# Recognition of a DUF2007 protein by a nanobody

The surface covered by this nanobody was largely helical, with acidic and basic side chains set among small alanine and leucine patches. It belongs to the target, a DUF2007 domain-containing protein from Spirochaetota, of which the sequence may be one domain. All structures and outcomes here were computed, and none was tested in the laboratory.

Target: MKTIYSSAFQDDAVVLLSLLHSAGIEGAIMADKMHSMNPLFSFSSMGFDIIVPDEAEEDALALAKDYRERKIKNHP

Starting nanobody: QVQLVESGGGLVRTGGSLRLSCAASGSIAGPRPRKWYRQAPGLQREWIATILRNGFVDYASSVEGRFTGSRENEETVYLYLNNLEPEDTAVYYCEVYDYRYDEDYWGQGTQVTVSS

In silico complex, binder last:
């Protein structure tokens, strides 16, 4: 299993995970326990990681890069 | 050496169709994810589609439903351009990124011109 994406926001990770699943890539979100224990600590550390099987890493990284390029244009 | 070569561009009328090809050779010719971009004069380069190793194709919303990507084999992918409009006029580029070595490869581009 390889981590290919990290986000402070669960909804952000869920959108990319949905894209991975539509592409037939097995993926899961792993939540970081550190963010759960300190509610004021939200921006300097990633709270949600997407992991994929090793054989899917390159495809997943390609989709993650496309997703990053698309997601910001209309709203911070 | 890695080389990407795009071909299949040309002049077509509005509503026309073209098939673009991207052929890879050298150390990066395997079934890596392959991306299509385009750049119109005076504009930033725009991502269009990503063709994965597993055959899945992710499209930009601007071209979804009109363009179709496909993989012919380990070296060659296609981009089928349908229902072309003048705003599709651009140089179309193929790209491969090798995440193992953080290396980015681009072809020379192929010109597509859509007349009204």
């Amino acid at each position: 299993m390889k981590t290919i994406y990290s986000s402070a926001f669960q909804d952000d990770a869920v959108v990319l995970l949905s894209l991975l699943h539509s592409a037939g890539i097995e993926g899961a979100i792993m939540a970081d326990k550190m963010h759960s224990m300190n509610p004021l600590f939200s921006f300097s550390s990633m709270g949600f990681d997407i992991i994929v099987p090793d054989e899917a890493e390159e495809d997943a990284l390609a989709l993650a890069k496309d997703y990053r390029e698309r997601k910001i244009k209309n709203h911070p | 050496q890695v080389q990407l070569v795009e071909s299949g561009g040309g002049l077509v009328r509005t509503g026309g169709s073209l098939r673009l090809s991207c052929a890879a050779s050298g150390s990066i010719a395997g079934p890596r994810p392959r991306k299509w971009y385009r750049q119109a004069p005076g504009l930033q380069r725009e991502w269009i589609a990503t063709i994965l190793r597993n055959g899945f194709v992710d499209y930009a919303s601007s071209v979804e439903g009109r363009f179709t990507g496909s993989r012919e084999n380990e070296e060659t992918v296609y981009l089928y351009l349908n229902n072309l409009e003048p705003e599709d006029t651009a140089v179309y580029y193929c790209e491969v990124y090798d995440y193992r070595y953080d290396e980015d490869y681009w072809g020379q581009g192929t010109q597509v011109t859509v007349s009204s």

Numbering is sequential along each chain, and all edits were to the nanobody. Initially, its CDR1 and CDR2 loops engaged the target's Glu58, Asp59 and Asp66, while CDR3 reached Leu61.

## Round 1: R32L+Y97F

R32L+Y97F was predicted to be harmless but no advance, and was not kept. In CDR1, leucine replaced a salt bridge to the target's Glu58 with simple packing. In CDR3, Tyr97 had grazed the target's Lys65, and phenylalanine merely grazed Glu58. The salt bridge seemed dispensable in this combination.

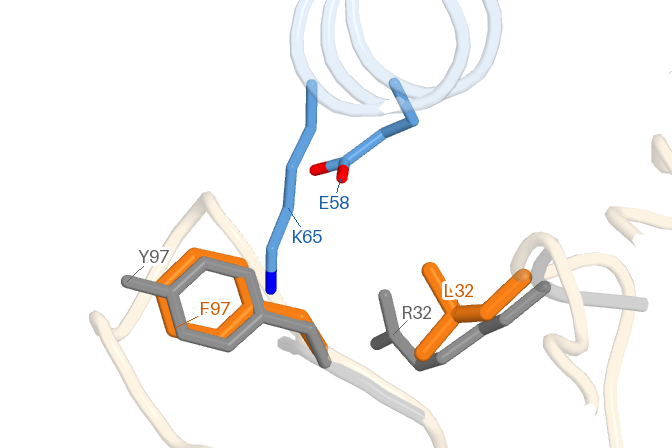
R32L+Y97F near the target's Glu58 and Lys65, with old side chains gray, new ones orange and target residues blue. Dashes in these pictures mark polar contacts in a single prediction; the text follows the consensus of the predictions, so the two can differ.

## Round 2: P33R

P33R was predicted to make little difference and was set aside. Pro33 in CDR1 had rested against the target's Glu58, Asp59 and Ala62. Arginine kept Ala62 and formed a salt bridge with Asp66, but the pose shifted and the nanobody's Thr50 lost its hydrogen bond to that aspartate. Gains and losses apparently cancelled.

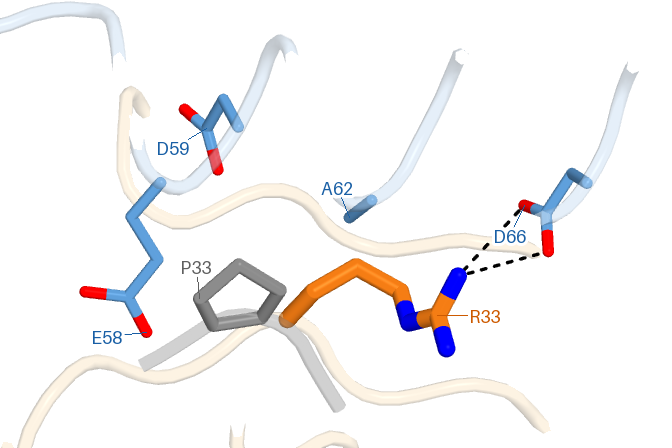
P33R with the target's Glu58, Asp59, Ala62 and Asp66.

## Round 3: L52K+Y97P

The prediction for L52K+Y97P was severely harmful, and the starting design remained the running best. Leu52 in CDR2 had lain against the target's Asp59 and Leu63, but the variant could not be placed reliably. Lysine may have put a charge in a cramped site, or proline may have distorted CDR3.

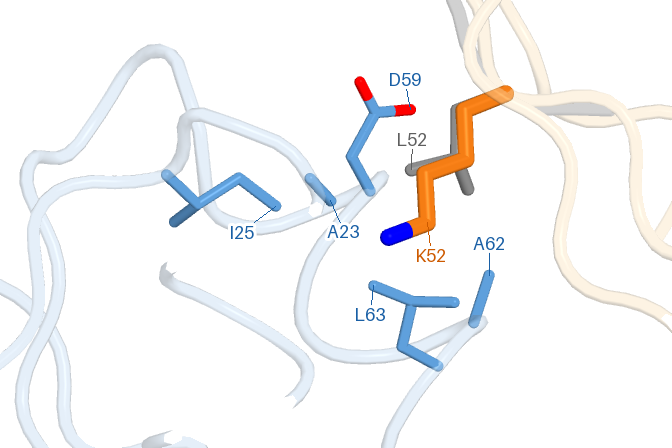
L52K laid onto the earlier pose, near the target's Ala23, Ile25, Asp59, Ala62 and Leu63.

## Round 4: Y97W

Y97W was predicted to be helpful and became the running best. Where tyrosine had only brushed the target's Lys65, tryptophan lay against both Leu61 and Lys65. The larger ring probably covered nonpolar surface that tyrosine could not reach. The nanobody's Tyr99 lost a hydrogen bond to the Leu61 backbone but gained contact with Glu57 and Glu58.

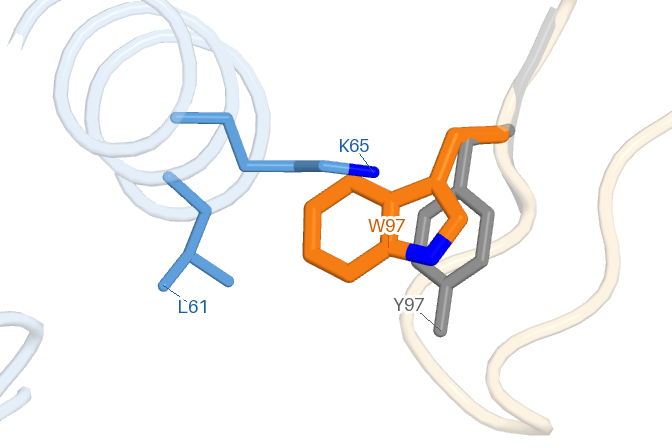
Y97W beside the target's Leu61 and Lys65.

## Round 5: R32Y

R32Y was predicted to be very harmful and was dropped. Arginine had provided packing and a salt bridge at the target's Glu58, whereas tyrosine hardly reached it. Since leucine had been tolerated without the charge, a poorly seated ring may have contributed.

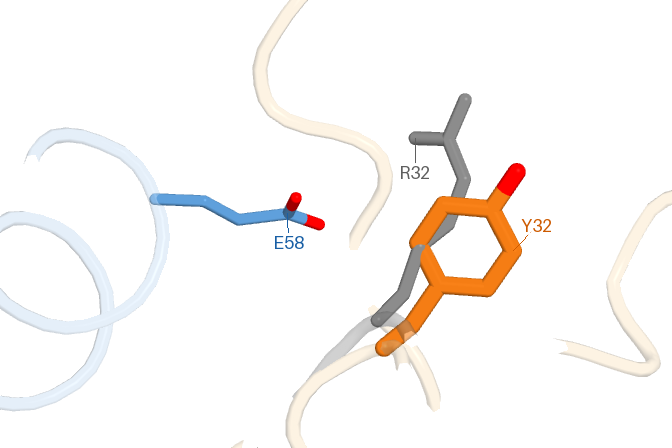
R32Y beside the target's Glu58.

## Round 6: V57T+D58Y

Together, V57T+D58Y were predicted to be helpful, and both were carried forward with Trp97. Position 57 in CDR2 made no lasting target contact before or after. The nanobody's Asp58 had formed a salt bridge with the target's Arg70 but sat close to the like-charged Asp66. Tyrosine gave up that bridge, still lay against Leu63 and Asp66, and hydrogen-bonded to the latter. Replacing repulsion with a hydrogen bond plausibly helped, although neither edit was tested alone.

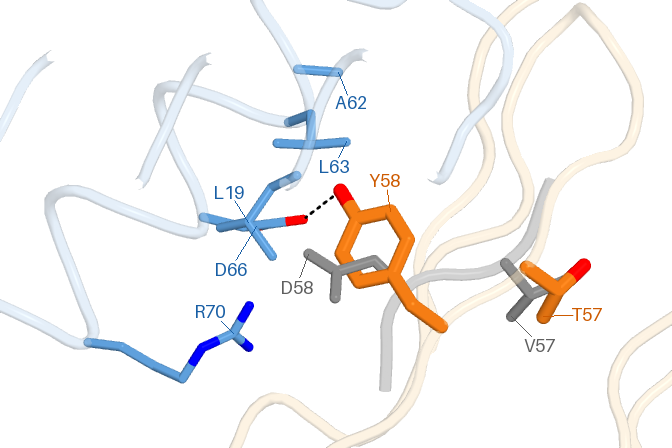
V57T+D58Y near the target's Leu63, Asp66 and Arg70.

## Round 7: R53K+Y58F

R53K+Y58F was predicted to be harmful, leaving the running best unchanged. Lys53 in CDR2 preserved arginine's salt bridge to the target's Glu58 and backbone hydrogen bond to Asp59. Phe58, lacking the hydroxyl, retained Leu63 but lost Asp66 altogether. That loss was the likelier cause, though the nanobody's Tyr99 also lost a hydrogen bond to Glu57.

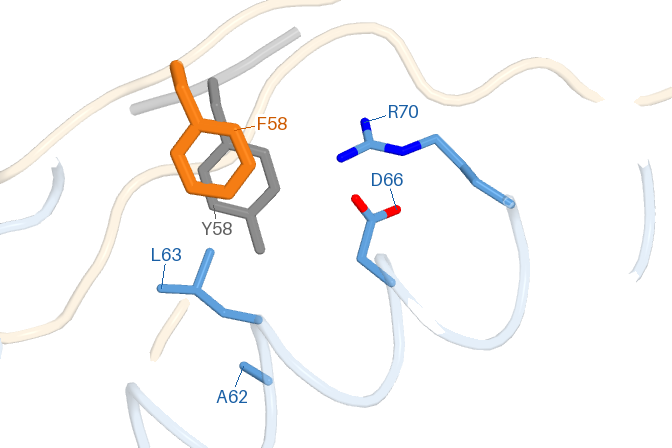
Y58F near the target's Leu63 and Asp66.

## Round 8: R53K+F56I+Y58D

A strongly harmful result was predicted for R53K+F56I+Y58D, which was discarded. Lys53 again kept arginine's bonds. In CDR2, Phe56 had covered the target's Ser22 and Ala23, while isoleucine reached only Ala23. Aspartate at 58 recovered the Arg70 salt bridge but forfeited the hydrogen bond to Asp66. Both losses may have mattered.

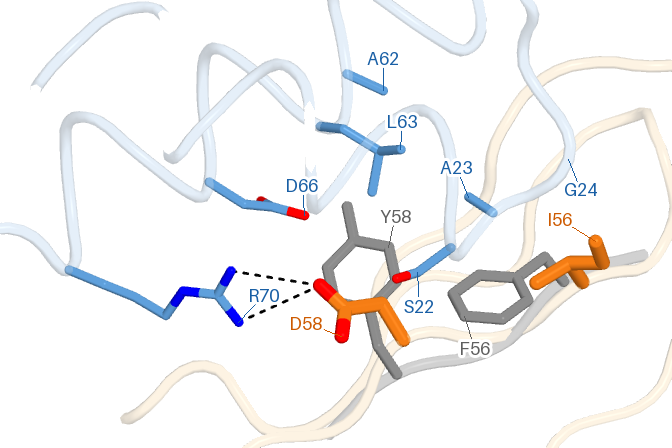
F56I+Y58D near the target's Ser22, Ala23, Leu63, Asp66 and Arg70.

## Round 9: P33A+R53V+F56Y

P33A+R53V+F56Y came out as harmless in the prediction, without displacing the running best. Ala33 exchanged proline's packing against the target's Glu58 and Ala62 for a backbone hydrogen bond to Glu58. Val53 lost the Glu58 salt bridge but touched Asp59 and kept the backbone bond to it. Tyr56 covered Ser22 and Ala23 as phenylalanine had. A positive charge at 53 thus appeared optional here.

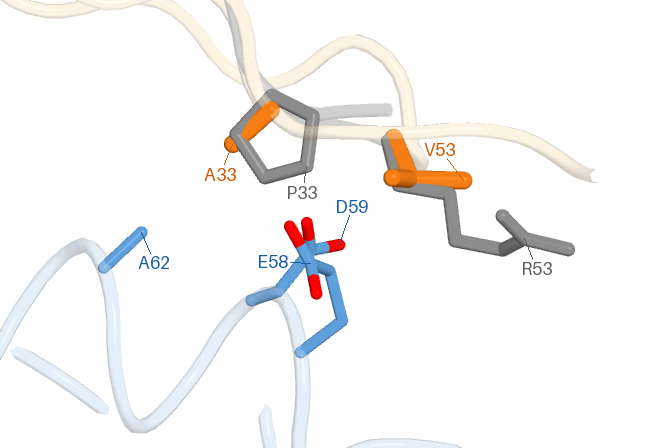
P33A+R53V with the target's Glu58, Asp59 and Ala62.

## Round 10: R53H+Y58H

R53H+Y58H was predicted to be harmful and was not retained. His53 kept the backbone bond to the target's Asp59 but lost the Glu58 salt bridge, as valine had. His58 preserved tyrosine's contacts with Leu63 and Asp66 and added a hydrogen bond to Arg70. The contacts did not readily explain the decline.

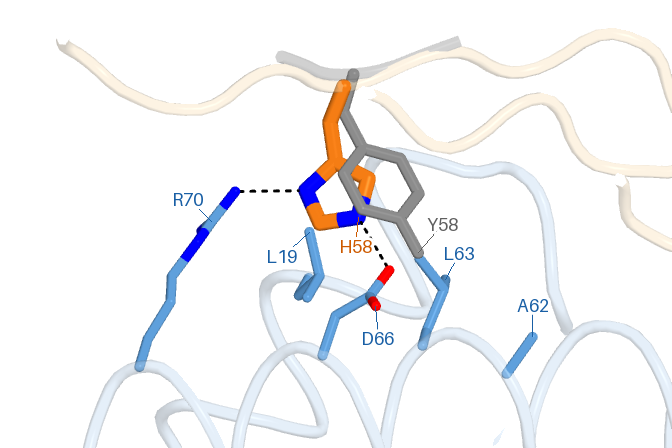
Y58H near the target's Leu63, Asp66 and Arg70.

## Round 11: P31G

P31G was predicted to be neutral and was not adopted. Neither residue at this CDR1 position made steady contact with the target, and glycine's extra flexibility brought no evident benefit by itself.

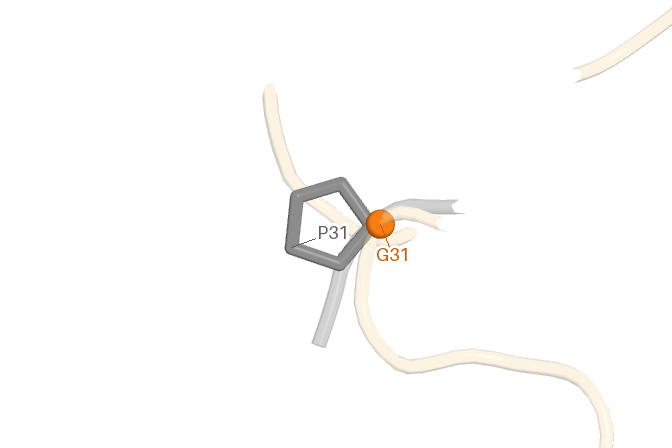
P31G, with no target residue close enough to draw.

## Round 12: Y58L

On its own, Y58L was predicted to be harmful, so tyrosine stayed. Leucine touched the target's Leu19 and Leu63 but lost both packing and hydrogen bonding at Asp66. A wholly nonpolar side chain seemed to suit only half of this mixed site.

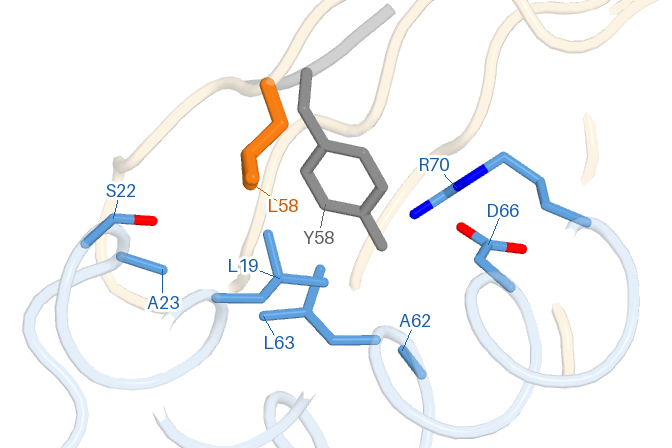
Y58L near the target's Leu19, Leu63 and Asp66.

## Round 13: I28A

The effect predicted for I28A was negligible, and the running best stood. Shortening this CDR1 side chain altered no lasting contact with the target, since neither residue made any.

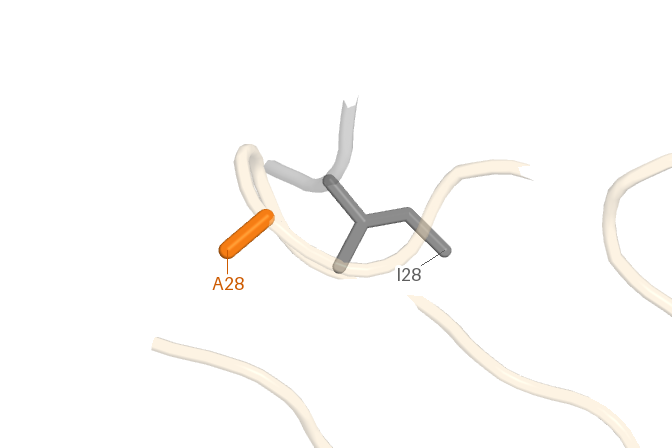
I28A, with no target residue near enough to show.

## Round 14: E103V

E103V was predicted to be harmless, with no gain, and was left behind. It removed a negative charge from CDR3, but neither glutamate nor valine engaged the target steadily.

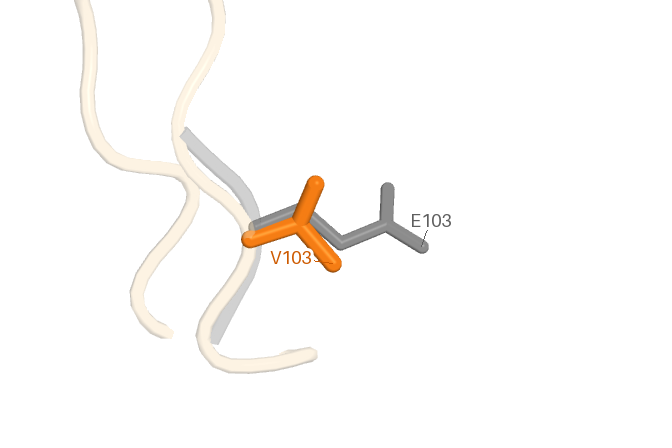
E103V, with no target residue within drawing range.

## Round 15: L52W

L52W was predicted to be markedly harmful and was rejected. Leucine had rested against the target's Asp59, whereas tryptophan met Ala23 and Leu63 in a shifted pose. The nanobody's Arg32 lost its salt bridge to Glu58, and Pro33 left Glu58 and Ala62, despite new CDR2 contacts. The bulky ring probably levered CDR1 away.

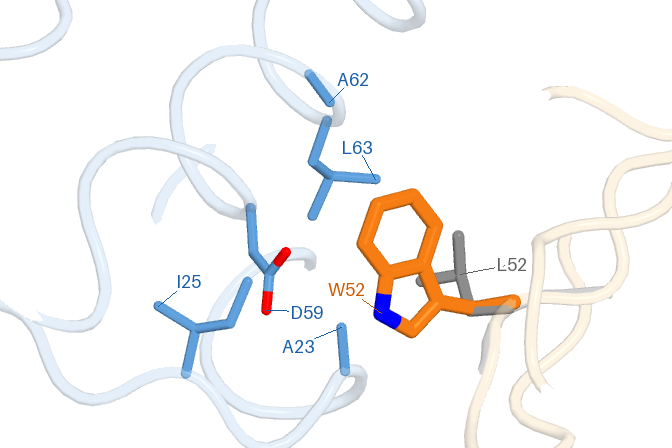
L52W with the old binder laid onto the new pose, near the target's Ala23, Asp59 and Leu63.

## Round 16: G30S+P31G+R32Y

G30S+P31G+R32Y was predicted to be helpful and became the running best. Positions 30 and 31 had no steady target contact before or after. Tyr32 lost arginine's salt bridge but, unlike in round 5, settled against the target's Glu58. An altered CDR1 backbone may have let the ring fit. However, CDR2 had also changed since that round, and no single edit could be credited.

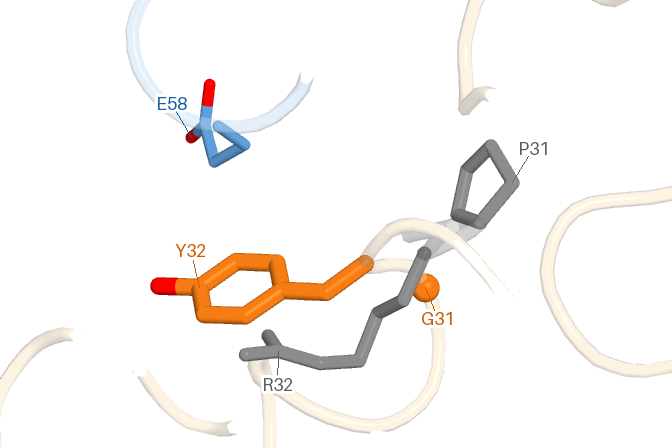
P31G+R32Y near the target's Glu58.

## What this target wants from a binder

The best design carried G30S+P31G+R32Y+V57T+D58Y+Y97W. It was predicted to be far better than the start, with a confidently modelled interface.

Final nanobody: QVQLVESGGGLVRTGGSLRLSCAASGSIASGYPRKWYRQAPGLQREWIATILRNGFTYYASSVEGRFTGSRENEETVYLYLNNLEPEDTAVYYCEVWDYRYDEDYWGQGTQVTVSS

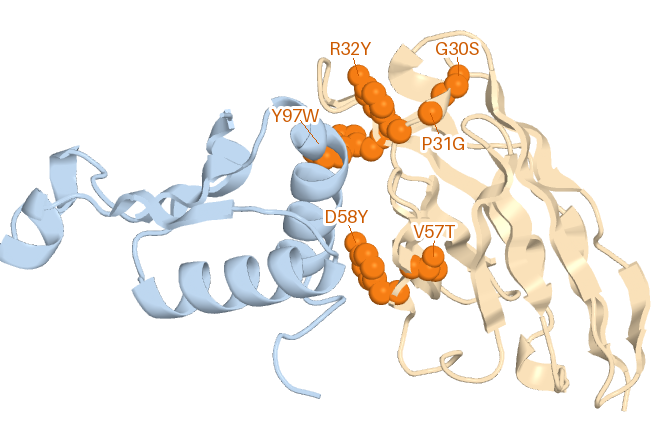
The final complex, with the target pale blue, the nanobody pale orange and side chains differing from the start as orange spheres.

The predictions favored tryptophan at nanobody position 97, covering the target's Leu61 and Lys65, and tyrosine at 58, lying against Leu63 while hydrogen-bonding to Asp66. They also favored keeping a compact leucine at 52 and were consistent with an aromatic ring at 56 over Ser22 and Ala23. The nanobody's Lys35 and Thr50 bonded to Asp66, Asn54 to Ala23 and Asp59, and Tyr99 to Glu57, although none of these positions was varied.

Salt bridges from positions 32 and 53 to the target's Glu58 appeared replaceable, but tyrosine at 32 was favored only alongside other edits. The predictions argued against tryptophan at 52 and leucine at 58, and, less directly, against lysine at 52, proline at 97, and phenylalanine, histidine or aspartate at 58.